The target was a bacteriocin of the lactococcin 972 family from Melghirimyces, or possibly one domain of that protein.

Target sequence: MKVKKRLLQVVSVGLICGSLSIPASASATTLNGGWTEGEGSWNTEKVSIQGPQAHNGWTEAHPDKFGYERAVGETVWKGVYHYTRARMVDRVSGGIRADSGRVHGSGYTIAKSPYASAIHLAKTFWGTP

Starting minibinder, 63 residues: NNAFFPEADEPLSPEEQKAFYEKLLRHTKHPRIRAALRKAIADPEAYPGESVRDIMERLRRLQ

Backbone model:
Amino acid sequence: MKVKKRLLQVVSVGLICGSLSIPASASATTLNGGWTEGEGSWNTEKVSIQGPQAHNGWTEAHPDKFGYERAVGETVWKGVYHYTRARMVDRVSGGIRADSGRVHGSGYTIAKSPYASAIHLAKTFWGTP
Amino acid sequence: NNAFFPEADEPLSPEEQKAFYEKLLRHTKHPRIRAALRKAIADPEAYPGESVRDIMERLRRLQ
């Protein structure tokens, strides 16, 4: 289920009936992964089923403003509706400095963040909606 | 909007400076800028406490 869609998240009945509640995050956690600049792919050990055929992340320098770059991610996932997302984040706090949002599609998706200072860290993400 | 990307003025740690220099080195072919970046990487005490703004101002003067 979805974070804002609270289907059966709230349990007001005792422990007996509440065991059937569906957590808000259950719909997304096993089909997500990403790439972090300088670290590589992550959560590959948590994927228990086949994920995308490929997910790649990189940075692109701003063509005119030296010291600025953007995060770019791409995902190949044949026959599966999915998203790619690209972000530049603060390397200390993790705060988002630039974000493409989710770019949805089937087969192939590519996401490019806005440009931000190259001091920030590039991260890319893939998953099912 | 003047298409300006404001540069932070907070001092960077030595680790942050090194990471920034290494990224900049990957994105420029300018010989004098590359030389300055290599020198800064080799001598982390040369420019202690510089911000992103300080670093970029110094490097832009070499263009």

The site lay mostly on loops of the target. It offered nonpolar surface at Phe66, Ala118 and Ile119, acidic groups at Glu37 and Glu69, and a positive charge at Arg91. The binder approached mainly with its first helix, joined by an N-terminal loop and residues from farther along the chain. All structures and outcomes described here were computed predictions, and none came from an experiment.

## Variant 1: L24F

The replacement L24F was predicted to be severely damaging. In the starting design, Leu24 of the binder's first helix rested against the target's Phe66. With phenylalanine there, no reliable complex could be modelled. Aromatic rings often pair well, but this space may have been too tight for a second one.

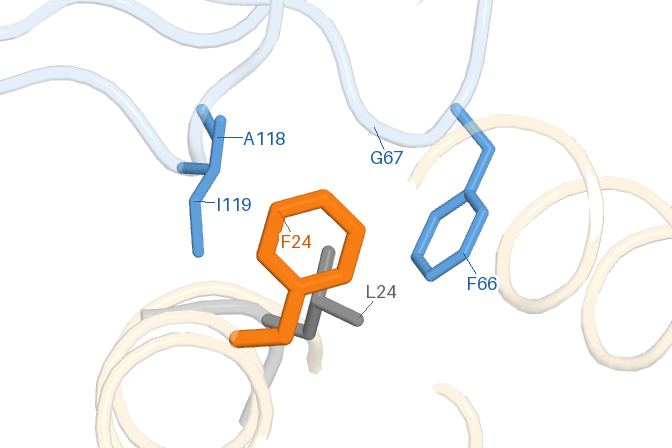
L24F near target Phe66, Gly67, Ala118 and Ile119, with the old side chain in gray, the new one in orange and target residues in blue. These views use one predicted model apiece and draw its polar contacts as dashes; only those that persist from model to model count as bonds in the text.

## Variant 2: F20Y

With F20Y, predicted affinity was lower. Binder Phe20, also in the first helix, lay against target Ala118 and Ile119, and tyrosine kept those contacts. Elsewhere, binder Phe5 lost its packing on target Tyr68 and Tyr115 and its backbone hydrogen bond to Tyr68. The added hydroxyl found no partner on the target and may have disturbed the fit.

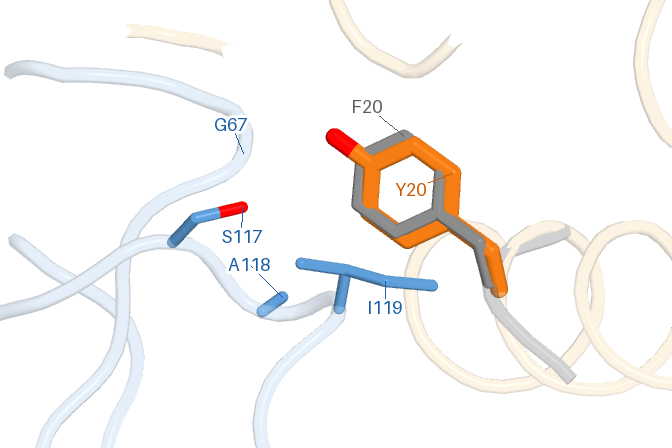
F20Y beside target Ala118 and Ile119.

## Variant 3: F20M

F20M ranked far lower than the starting design. The contact of the binder's ring with target Ala118 and Ile119 gave way to an uncertain binding arrangement. Methionine is hydrophobic but slender and flexible, so greasiness alone was apparently insufficient.

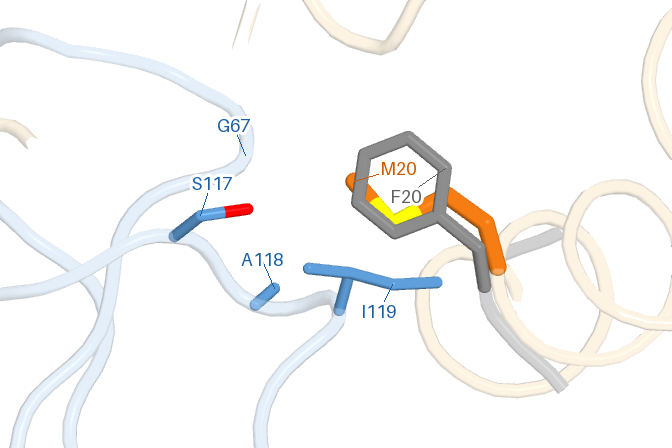
F20M with target Gly67, Ser117, Ala118 and Ile119.

## Variant 4: F20N

The predicted effect of F20N was strongly negative, and the binder could not be placed with confidence. Asparagine offered a short polar amide where a broad ring had covered target Ala118 and Ile119, probably a poor match for their nonpolar side chains.

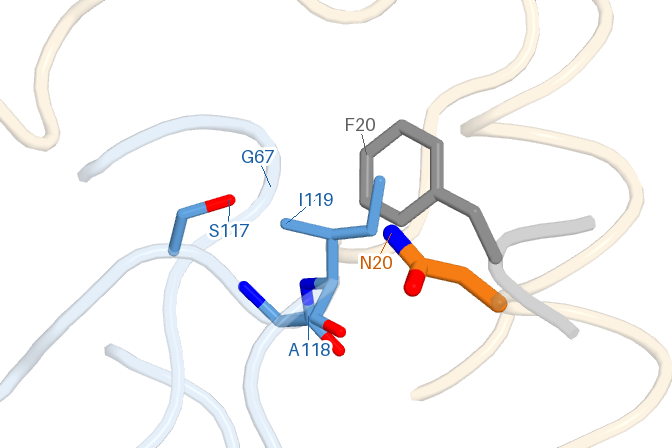
Target Ala118 and Ile119 around the F20N replacement.

## Variant 5: M56W

M56W was predicted to be highly damaging. Met56, in the binder's third helix, had touched target Phe66 and Gly67, whereas the tryptophan variant yielded no dependable complex. Methionine can bend around a neighbouring ring, an adjustment that a large, rigid indole may have been unable to make.

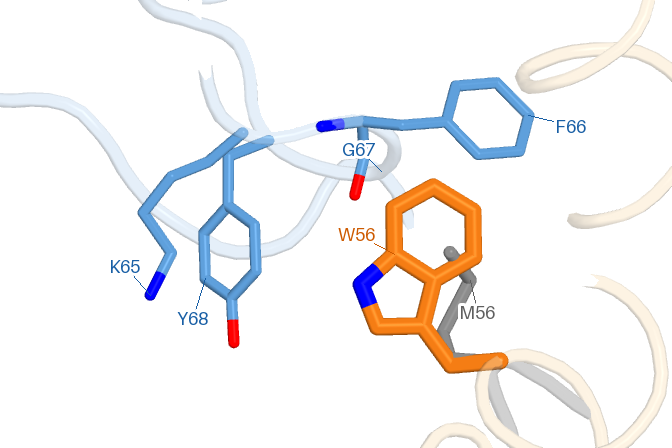
M56W near target Phe66 and Gly67, with the variant laid onto the earlier design's pose.

## Variant 6: T28F

Predicted affinity was much lower with T28F. Thr28 sat in the loop after the binder's first helix and met target Phe66. Phenylalanine left the binding mode unresolved, plausibly because it crowded a target ring already surrounded by binder Leu24, Ile33, Met56 and Leu59.

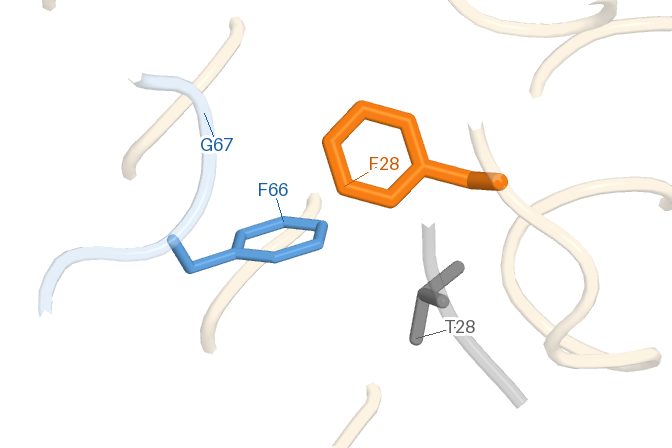
T28F next to target Phe66 and Gly67.

## Variant 7: A19S and H27Y

Together, A19S and H27Y, both in the binder's first helix, ranked lower than the starting design. Ser19 only grazed target Arg91, as alanine had. His27 had contacted target Ala61 and hydrogen-bonded to Glu69. Tyr27 kept these interactions, packed against Glu69 and added a hydrogen bond to target Thr59, while binder Phe4 gained contact with target Lys65. These gains did not explain the decline, and neither replacement could be blamed individually.

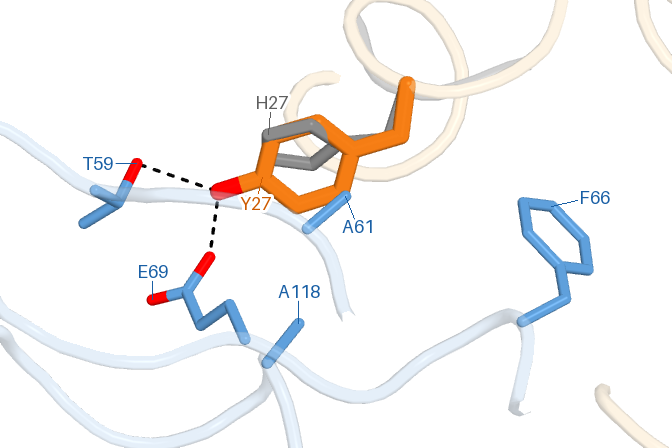
H27Y among target Thr59, Ala61, Phe66 and Glu69.

## Variant 8: A19V and H27Q

The combination of A19V and H27Q was predicted to be advantageous, and it became the best design so far. Binder Val19 made real contact with target Arg91, which alanine had scarcely reached. Gln27 gave up histidine's hydrogen bond to target Glu69, but bonded to the backbone of Gly67 and Tyr68 and lay against both Ala61 and Phe66. A flexible amide that can donate and accept hydrogen bonds is well suited to exposed loop backbone.

There were losses too: binder Phe5 stopped packing on target Tyr68 and Tyr115, and binder Arg26 lost its salt bridge to target Glu37. Either replacement, or both, could have produced the net gain.

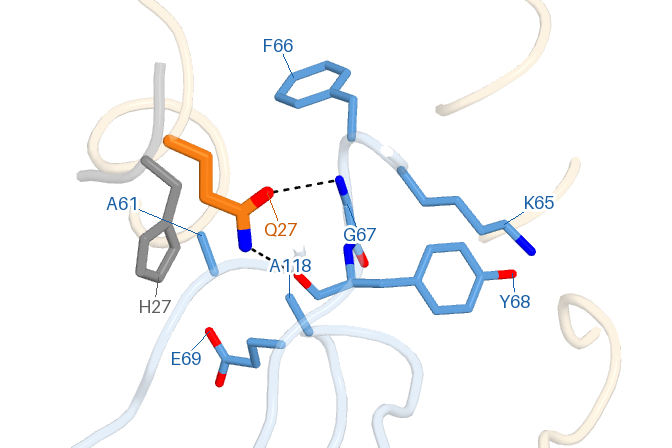
H27Q with target Ala61, Phe66, Gly67, Tyr68 and Glu69.

## Variant 9: K23T

K23T had a strongly negative predicted effect. Lys23, in the binder's first helix, had formed salt bridges with target Glu37 and Glu69 and hydrogen bonds to the backbone of Ala118 and His120. Threonine, short and neutral, gave no credible complex. Losing this network probably outweighed any relief from removing a positive charge near target Arg91.

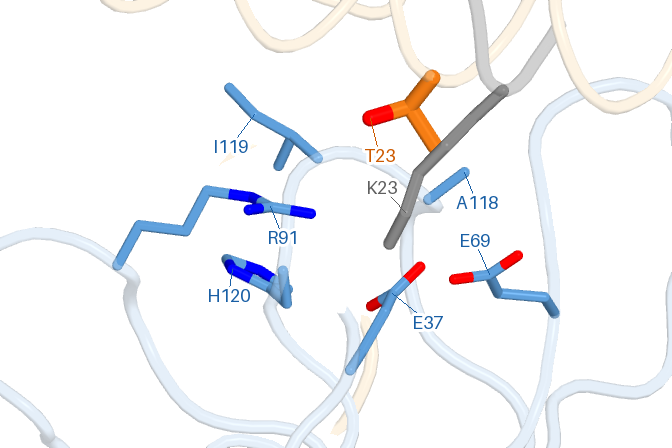
K23T amid target Glu37, Glu69, Arg91, Ala118 and His120.

## Variant 10: F20L

F20L ranked far below the best design so far, with no well-defined placement of the binder. Leucine is nonpolar and favours helices, but it presumably could not reproduce the flat face that phenylalanine presented to target Ala118 and Ile119.

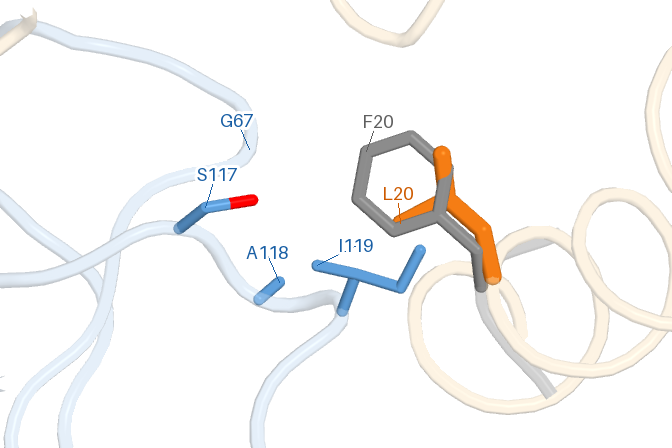
F20L in the vicinity of target Ala118 and Ile119.

## Variant 11: E16S

With E16S, predicted affinity was higher, and the replacement was carried forward. In the best design so far, Glu16 of the binder's first helix had only brushed target Val92 and Ile119. Serine made similarly faint contact with Arg91 and Ile119. The contacts offered little explanation, although shortening a charged side chain that had no salt bridge to the target may have eased the approach.

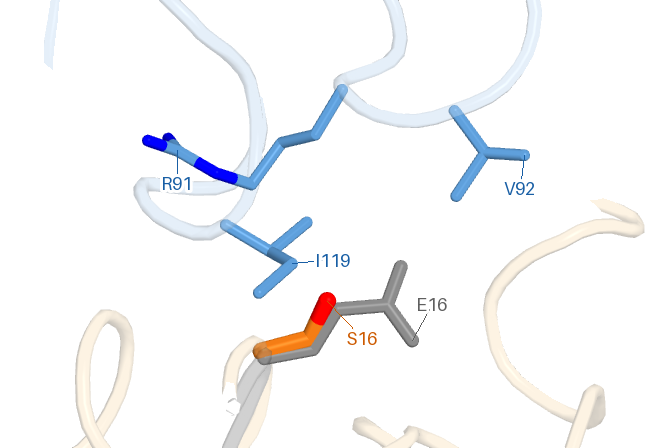
E16S near target Arg91, Val92 and Ile119.

## Variant 12: V19Y

The predicted effect of V19Y was positive, making this the new best design so far. Binder Val19 had rested on target Arg91 alone. Tyrosine kept that contact, extended to Ile119 and hydrogen-bonded to the backbone of His120. It seemed to use both its parts, the ring for packing and the hydroxyl for bonding.

Elsewhere, binder Ser16 gained a hydrogen bond to target Arg91, and binder Phe4 met target Arg97. Binder Leu12 left target Ile119, and Lys23 no longer sat close to the like charge of Arg91.

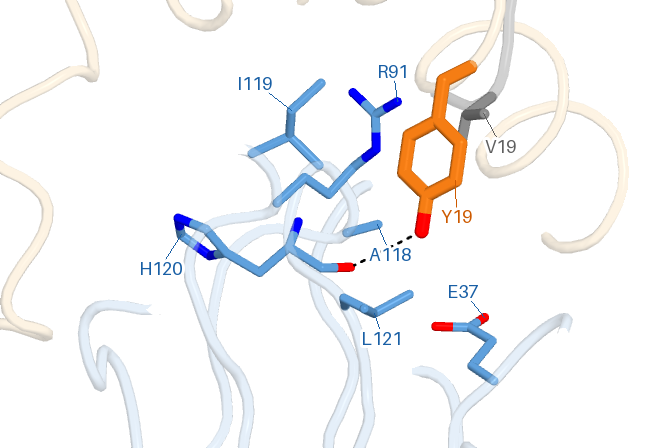
V19Y with target Arg91, Ile119 and His120.

## Variant 13: Y19A

Y19A was predicted to be very damaging. It removed the binder's ring from target Arg91 and Ile119, along with the group bonding to the His120 backbone, and no trustworthy complex remained. The starting design had bound in the models with alanine here, so the need for a larger residue apparently depended on the accompanying replacements at positions 16 and 27.

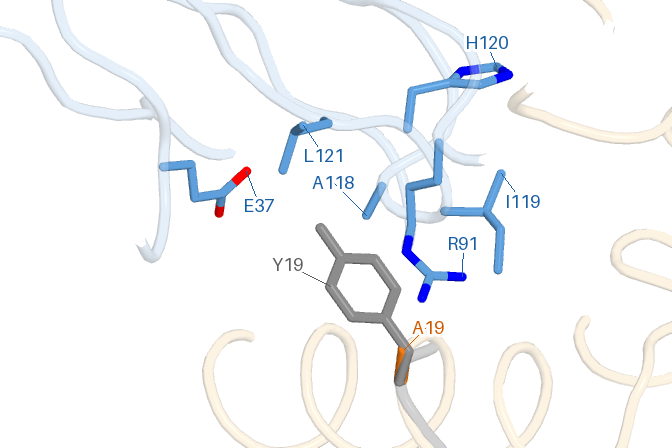
Y19A near target Arg91, Ile119 and His120, with the variant superposed on the earlier design's pose.

## Variant 14: S16M

S16M ranked much lower than the best design so far. Binder Met16 exchanged serine's hydrogen bond to target Arg91 for packing against Arg91, Val92 and Ile119. Meanwhile, binder Phe4 lost target Arg97, and Phe5 lost target Ser117 and Ile119. The extra local contact may have come at the expense of the N-terminal loop. Serine had now outranked both glutamate and methionine, suggesting a preference for a small side chain.

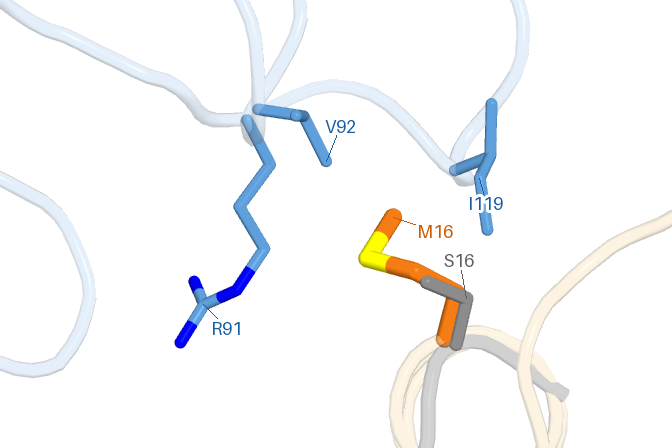
S16M beside target Arg91, Val92 and Ile119.

## Variant 15: L24Y

Predicted affinity was far lower with L24Y. Where the binder's leucine had nestled against target Phe66, tyrosine produced no convincing bound arrangement. This echoed L24F and supported the inference that an aromatic ring was too bulky here.

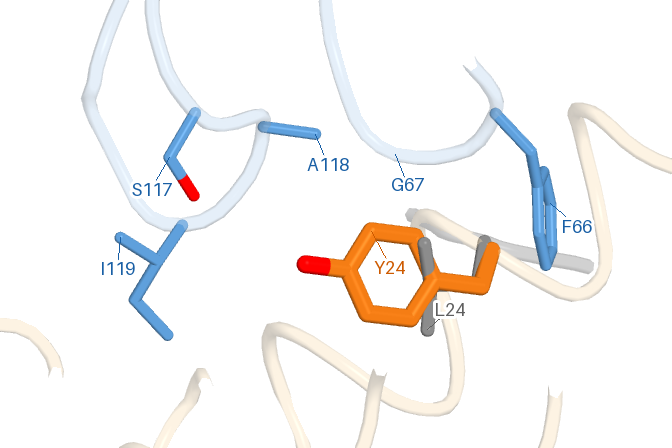
L24Y near target Phe66 and Gly67, with the variant placed on the earlier design's pose.

## Variant 16: E7D

E7D had a negative predicted effect. Glu7, in the binder's N-terminal loop, had formed a salt bridge with target Arg97 despite lying near the acidic Asp90. Aspartate hydrogen-bonded to target Tyr68 instead. The loop's other contacts shifted too: Phe4 moved from target Arg97 to Tyr68, and Phe5 from Ser117 and Ile119 to Arg97. The charge was unchanged, so glutamate's extra reach probably mattered.

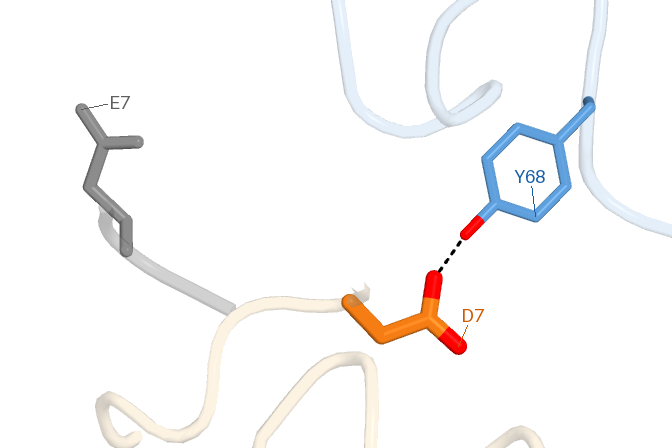
E7D and target Tyr68, with the old binder laid onto the new pose.

## Variant 17: L24A

L24A ranked far lower, although alanine still touched target Phe66 as leucine had. Binder Phe5 left target Ser117, Ile119 and His120 for Tyr115, while binder Glu7 bonded to target Tyr68 and Phe20 met Gly67. A methyl group likely underfilled the space and let the binder settle differently. With both larger and smaller residues faring badly, position 24 appeared to need a close match in size.

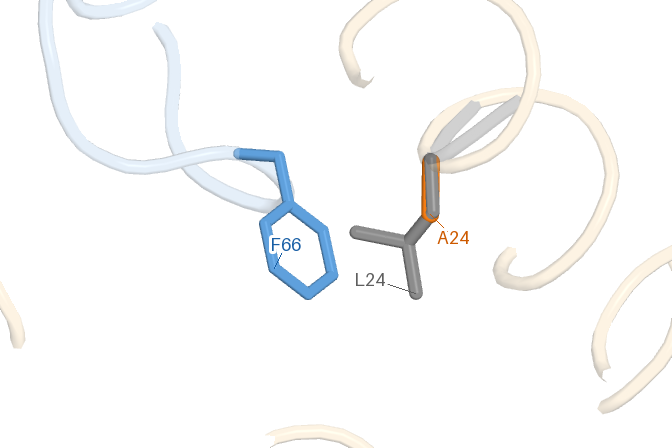
L24A at target Phe66, with the old binder superposed on the new pose.

## Variant 18: F20V and R26K

The pair F20V and R26K was predicted to be severely damaging, and the complex could not be modelled reliably. Binder Phe20 had covered target Ala118 and Ile119, and Arg26, in the same helix, had regained its salt bridge to target Glu37. Lysine preserved the charge whereas valine removed the ring. Earlier results made F20V the likelier cause, but the two effects were not separated.

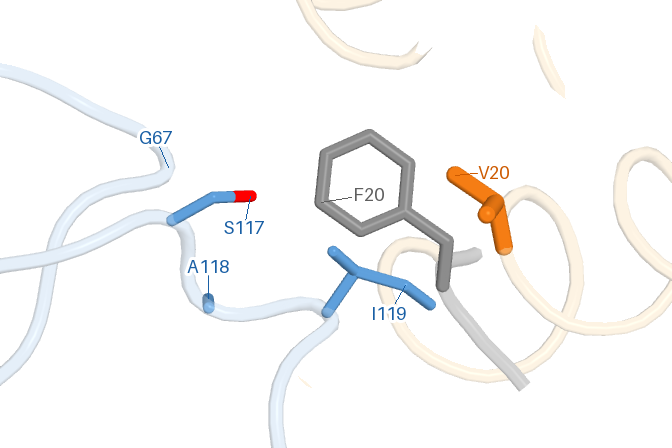
F20V close to target Ala118 and Ile119.

## Variant 19: F20A

With F20A, predicted affinity was much lower and the binder's placement was again uncertain. Alanine left only a methyl group in place of the ring that had covered target Ala118 and Ile119. Only tyrosine, the other aromatic residue tried here, had preserved a defined complex, which pointed to the importance of ring shape.

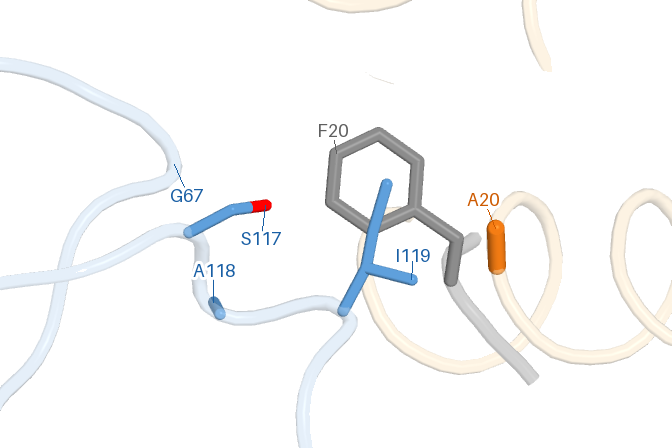
F20A with target Gly67, Ser117, Ala118 and Ile119.

## What the predictions favored

The best design overall was variant 12, which differed from the start by E16S, A19Y and H27Q. It ranked far higher than the starting design, and its interface was predicted with confidence.

Final sequence: NNAFFPEADEPLSPESQKYFYEKLLRQTKHPRIRAALRKAIADPEAYPGESVRDIMERLRRLQ

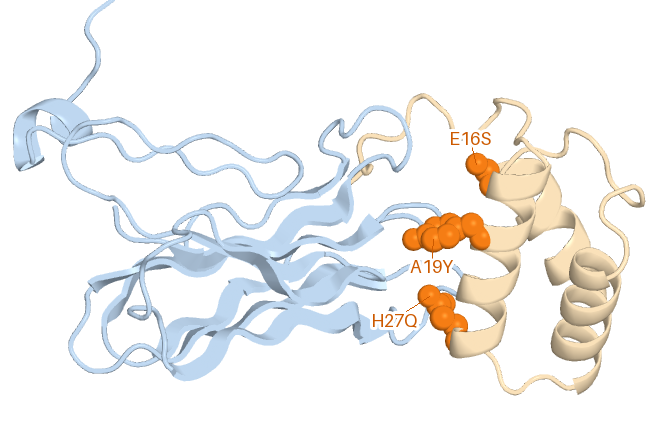
The whole final complex, with the target in pale blue, the binder in pale orange and the side chains that differ from the start as orange spheres.

The predictions favored a closely fitted hydrophobic centre. Binder position 20 needed phenylalanine against target Ala118 and Ile119. Target Phe66 was best served by leucine at binder position 24, with Thr28 and Met56 preferred to the aromatic residues tried in their place. Binder Ile33 and Val52 also contacted Phe66 and Ile119, respectively, but were never varied.

Around that centre, the models favored polar groups with the right reach. Binder Lys23 joined the target's Glu37 and Glu69 to the backbone of Ala118 and His120, and Glu7 extended to target Arg97. Tyrosine at binder position 19 spanned target Arg91, Ile119 and the His120 backbone, with a small serine nearby at position 16. Glutamine at 27 matched the backbone of target Gly67 and Tyr68, although it was introduced only alongside another replacement.

The changes to avoid, by these predictions, were larger rings at binder positions 24, 28 and 56, loss of the ring at 19 or 20, a long side chain at 16, and shortening at 7, 23 or 24.